# Tuning a nanobody against a HEPN domain-containing protein

The target was a bacterial HEPN domain-containing protein: MERLNSYVGMADNDYAYAKCGIEVGDRLGNYNGTASIAAQAAEKYLKAVIEMCFTDDADAMDLLHSHNLRSLYNKIILKFELHVSSKDCKWLGDFYFDARYPGDNFVTVNKEDAEECLRLLDILSNDVHRILEDEEVQREKQRQILGKLKAF

The starting nanobody, numbered sequentially along its chain: QLQLVESGGGLVQAGGSLRLSCTASGRSGAMGWFRQGPGKEREFVASINAAGILTYYADSVKGRFTISRDNAKNTLYLQMNSLKSEDTAVYYCAKIEYYTYDTNPYDPSYYDVWGKGTRVTVSS

Every structure and every effect on binding below was a computer prediction, not a measurement.

1. The paired mutations Asn49→His and Thr100→Leu appeared to impair predicted binding severely. The nanobody's Asn49 had hydrogen-bonded to target Tyr15 and Asp122, while its Thr100 rested on target His83. The variant could not be placed reliably on the target. Histidine may have been unable to reproduce those hydrogen bonds, but either mutation could have been responsible. The starting design remained the template.

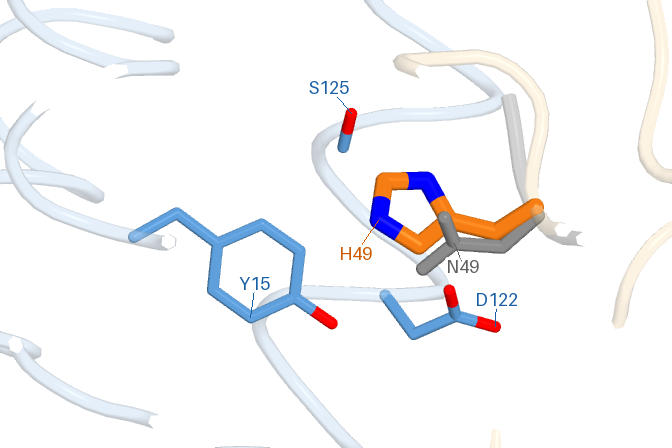
Asn49→His, with the old side chain in gray, the new one in orange, and target Tyr15, Asp122 and Ser125 in blue. These views use one predicted model apiece and draw its polar contacts as dashes; the description keeps to bonds found in a majority of the models.

2. For the Ile53→Asn variant, computed affinity declined sharply. Isoleucine had lain against Tyr15, Ala16 and Lys19 on a target helix, whereas asparagine gave no dependable complex. A polar amide probably made a poor partner for an aromatic ring, a methyl group and the carbon chain of a lysine.

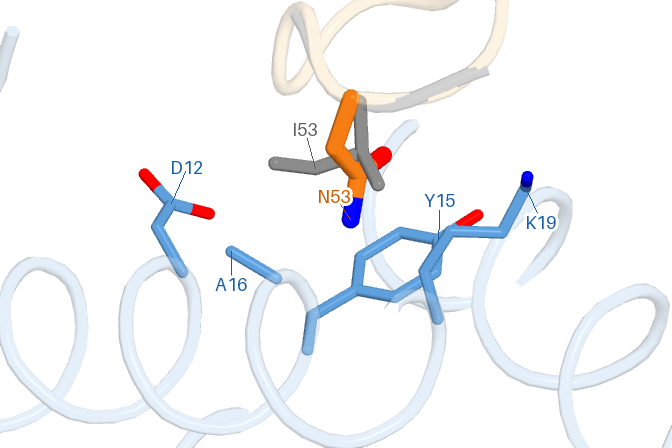
Ile53→Asn laid onto the template's pose, with target Tyr15, Ala16 and Lys19.

3. The sequence containing Ala51→Asn was predicted to bind far more loosely. Alanine's methyl group had touched target Tyr15, and with asparagine the nanobody's position became uncertain. Burying an amide means stripping away its water, a cost that may have gone unpaid beside this ring.

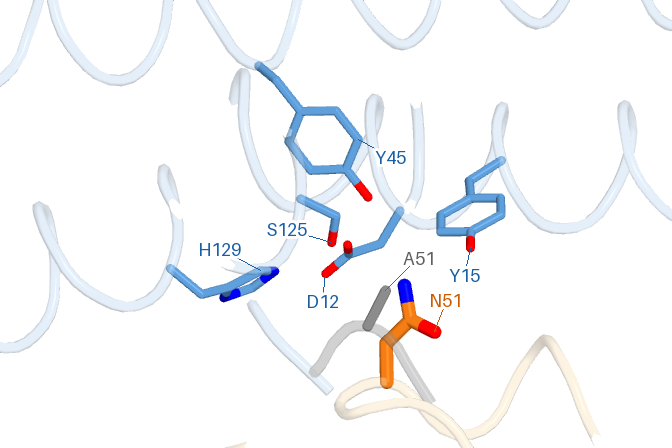
Ala51→Asn, with target Asp12, Tyr15 and Tyr45.

4. This round tried Ser28→Glu with Asn49→Thr, and modelled binding dropped steeply. Ser28 had hydrogen-bonded to target Glu133 and nestled against target His129 and Arg130. No clear binding mode survived. Glutamate might have been repelled by Glu133, or threonine might have fallen short of asparagine's hydrogen-bond partners, but the effects could not be separated.

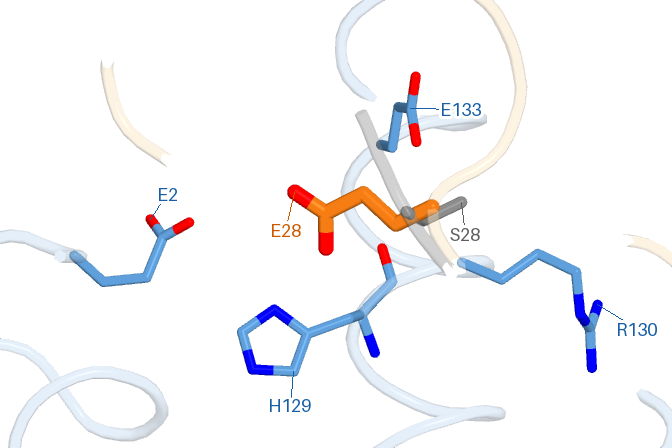
Ser28→Glu laid onto the template's pose, with target His129, Arg130 and Glu133.

5. Asn49→His together with Leu54→Gln appeared to weaken predicted binding greatly. Leu54 had leaned on target Lys19 and Asp122, the latter also a partner of the nanobody's Asn49. The new contacts were too uncertain to read. Every variant lacking Asn49 had fared badly, although each carried a second mutation.

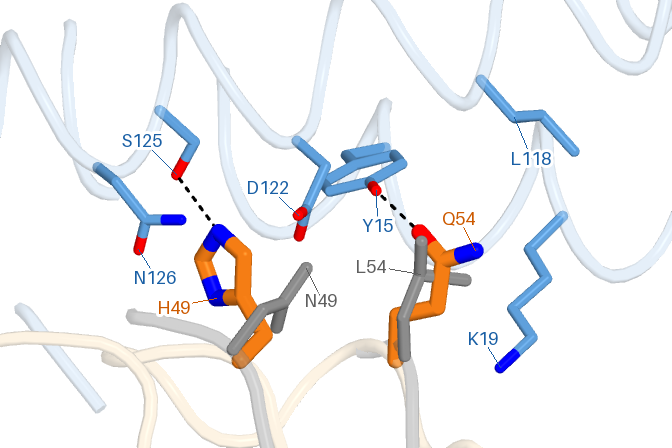
Leu54→Gln and Asn49→His, with target Tyr15, Lys19 and Asp122.

6. For the variant with Ile53→Val and Tyr101→Arg, computed affinity improved. Valine kept isoleucine's contacts with target Tyr15, Ala16 and Lys19. Tyr101 had hydrogen-bonded to target Glu116 and lain along Arg119, Leu120 and Ile123. Arginine instead formed salt bridges with target Asp88 and Glu116, though it sat near the like charge of target Arg119. Elsewhere, the nanobody's Arg27 and Ala50 gained contact with target His129, while its Ser28 lost some of its hold. The salt bridges were a plausible source of the gain, but neither mutation was tested alone. Both were carried into the new template.

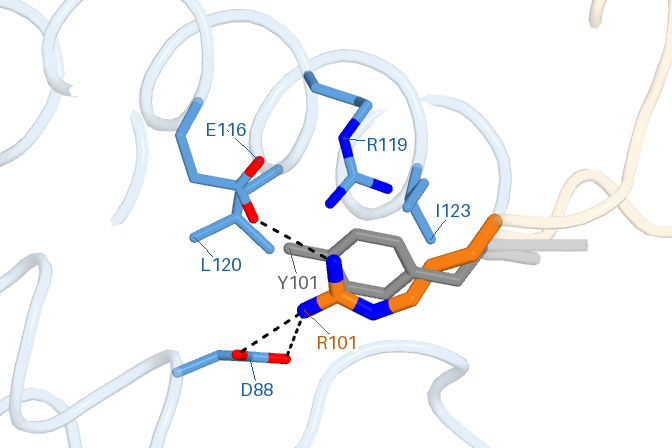
Tyr101→Arg, with target Asp88, Glu116 and Arg119.

7. The sequence containing Tyr98→Arg and Arg101→Asp was expected to bind much more loosely than the new template. Tyr98 had sat against target His83 and Arg130, and the variant found no convincing orientation. Both mutations could have introduced repulsion, with arginine near Arg130 and aspartate near the target's acidic Asp88 and Glu116.

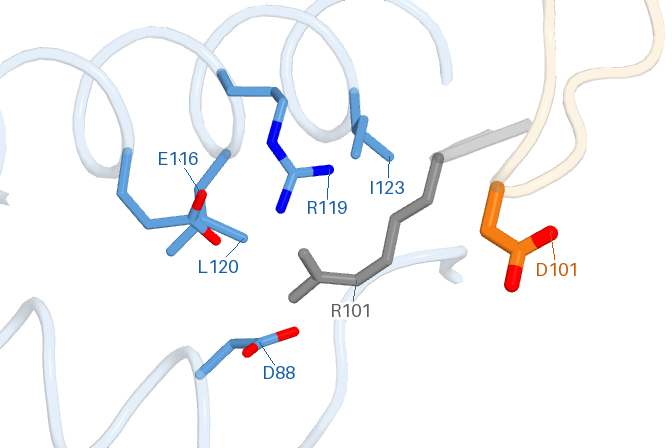
Arg101→Asp laid onto the template's pose, with target Asp88, Glu116 and Arg119.

8. With Leu54→Tyr, modelled binding fell a long way. Leucine had fitted against target Lys19 and Asp122, but tyrosine left the complex poorly defined. Its large, rigid ring and polar hydroxyl may have been ill suited to a spot that had held a compact, greasy side chain.

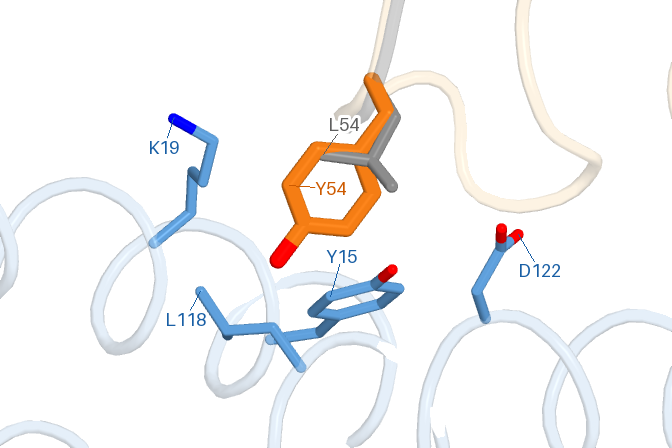
Leu54→Tyr laid onto the template's pose, with target Lys19, Leu118 and Asp122.

9. Ala51→Ser appeared to impair predicted binding badly. Alanine's contact with target Tyr15 gave way to an unreliable fit overall. Serine adds only a hydroxyl, so this result and the earlier asparagine pointed to polarity as a likelier problem than size.

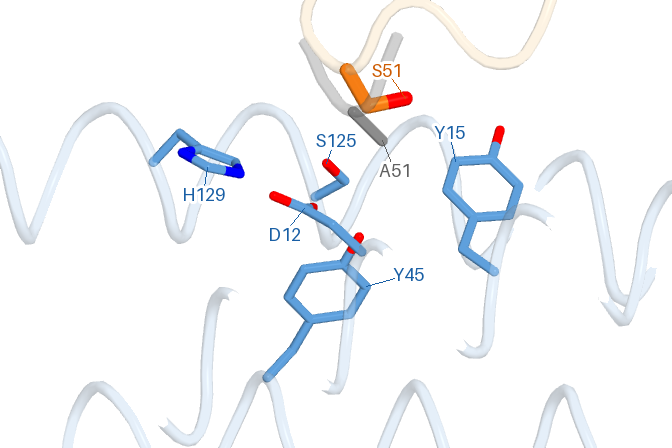
Ala51→Ser, with target Asp12, Tyr15 and Tyr45.

10. For the variant combining Ala51→Ser and Tyr98→Arg, computed affinity declined heavily. The original residues had met target Tyr15, His83 and Arg130, while their replacements yielded no trustworthy arrangement. Serine alone had been enough for a large loss, so this round said little about position 98.

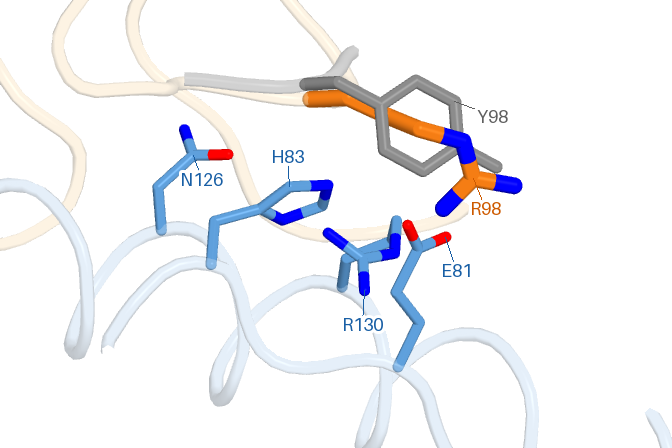
Tyr98→Arg laid onto the template's pose, with target His83 and Arg130.

11. The sequence containing Arg101→Lys was predicted to bind about as tightly as the template. Lysine kept the salt bridge to target Asp88, gave up the one to Glu116, and touched Ile123 instead of Arg119. The nanobody's Glu97 also lost contact with target Arg130. A positive charge that reached Asp88 seemed to be sufficient here. With no clear gain, the template kept arginine.

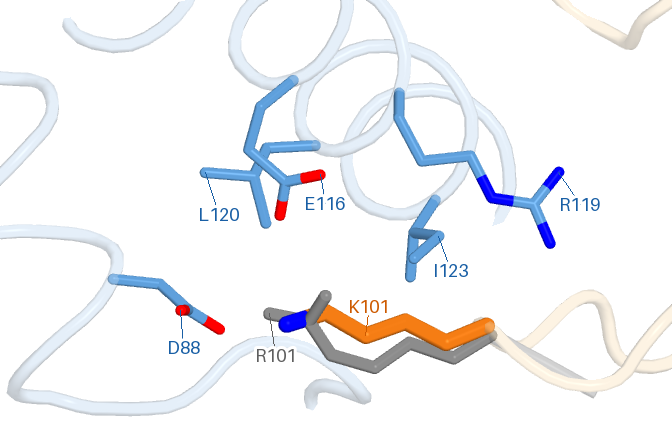
Arg101→Lys, with target Asp88, Glu116 and Ile123.

12. This round tried Lys95→Ile, and modelled binding held roughly steady. Neither side chain made lasting contact with the target, which probably explained why such a large chemical change mattered so little. The template retained lysine.

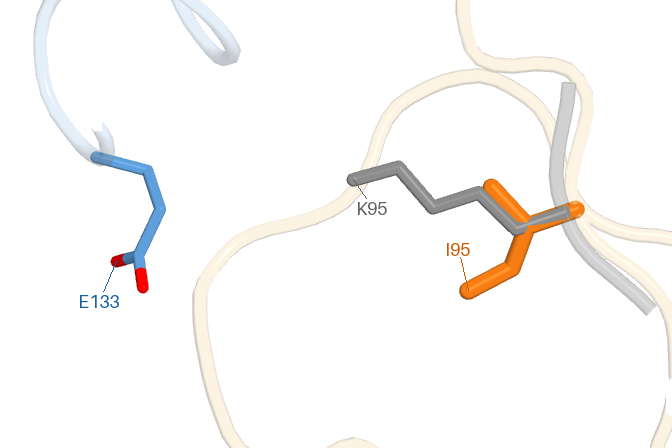
Lys95→Ile, with target Glu133.

13. Val53→Pro with Glu97→Val appeared to reduce predicted binding drastically. Val53 had covered target Tyr15, Ala16 and Lys19, and Glu97 had rested against target Arg130. The variant had no well-defined place on the target. Proline could have distorted its loop, and valine removed a negative charge near Arg130, but the round did not distinguish these explanations.

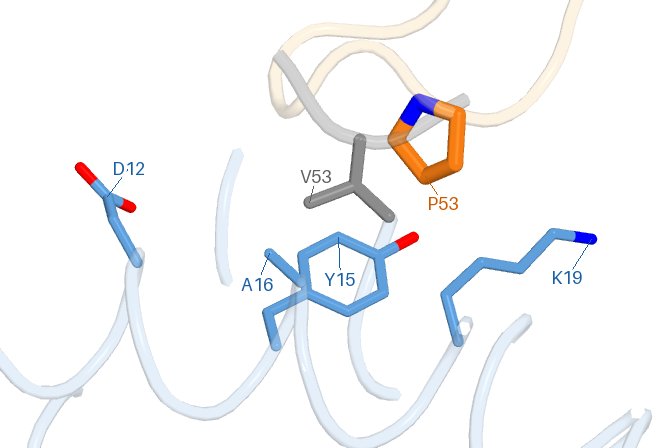
Val53→Pro, with target Tyr15, Ala16 and Lys19.

14. For the Gly29→Thr variant, computed affinity fell sharply. Glycine had only grazed target Asn126, yet threonine left the whole complex in doubt, so the contacts did not explain the loss. The loop may have needed glycine's small size or its freedom to adopt unusual backbone angles.

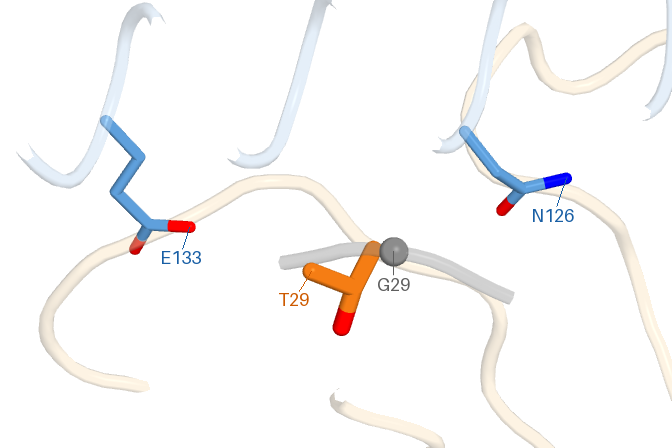
Gly29→Thr, with target Asn126 and Glu133.

15. The sequence containing Tyr99→His was predicted to bind far less tightly. Tyr99 had pressed against target Asp122 and Asn126, with a hydrogen bond to the first and a backbone hydrogen bond to the second. Histidine produced no credible binding geometry, perhaps because its shorter side chain could not reach as far as tyrosine's hydroxyl.

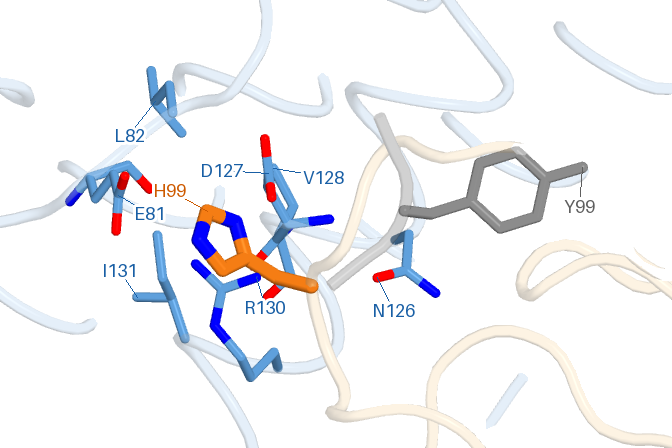
Tyr99→His laid onto the template's pose, with target Asn126, Asp127 and Arg130.

16. With Ala51→Ile, modelled binding rose. Isoleucine kept the contact with target Tyr15 and extended to target Asp12. The nanobody's Arg27 traded contacts with target His129 and Glu133 for a salt bridge to target Asp134. Its Ser28 gained a hydrogen bond to target Glu133, while its Ala50 lost touch with target Asn126. Given the losses with asparagine and serine, position 51 seemed to prefer a nonpolar side chain and to have room for a larger one. The mutation was kept.

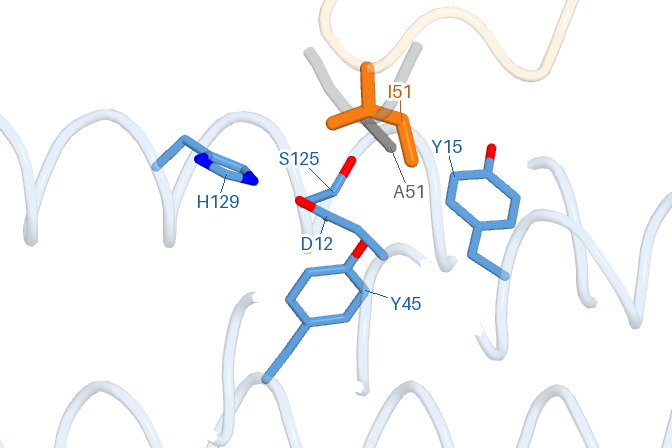
Ala51→Ile, with target Asp12, Tyr15 and Tyr45.

The best design carried Ala51→Ile, Ile53→Val and Tyr101→Arg. It was predicted to bind far better than the starting nanobody, although confidence in its modelled interface was only moderate.

Its sequence was: QLQLVESGGGLVQAGGSLRLSCTASGRSGAMGWFRQGPGKEREFVASINAIGVLTYYADSVKGRFTISRDNAKNTLYLQMNSLKSEDTAVYYCAKIEYYTRDTNPYDPSYYDVWGKGTRVTVSS

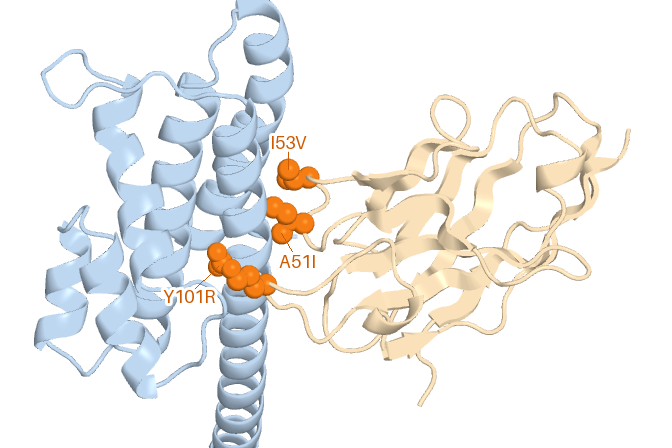
The final complex, with the target in pale blue, the nanobody in pale orange, and side chains that differ from the start as orange spheres.

Overall, the predictions favored nonpolar, aliphatic side chains at nanobody positions 51, 53 and 54, facing the target helix that carries Asp12, Tyr15, Ala16 and Lys19. They also favored a long, positively charged side chain at position 101, where arginine and lysine both reached target Asp88. The best design kept the hydrogen bonds from its Asn49 and Tyr99 to target Asp122 and from its Ser28 to target Glu133, though of these residues only Tyr99 was tested alone.

The predictions argued against polar residues at nanobody positions 51 and 53, tyrosine at 54, histidine at 99 and threonine in place of Gly29. Less certainly, since the evidence came from paired mutations, they also argued against acidic side chains at 28 or 101, where the target presents negative charges of its own.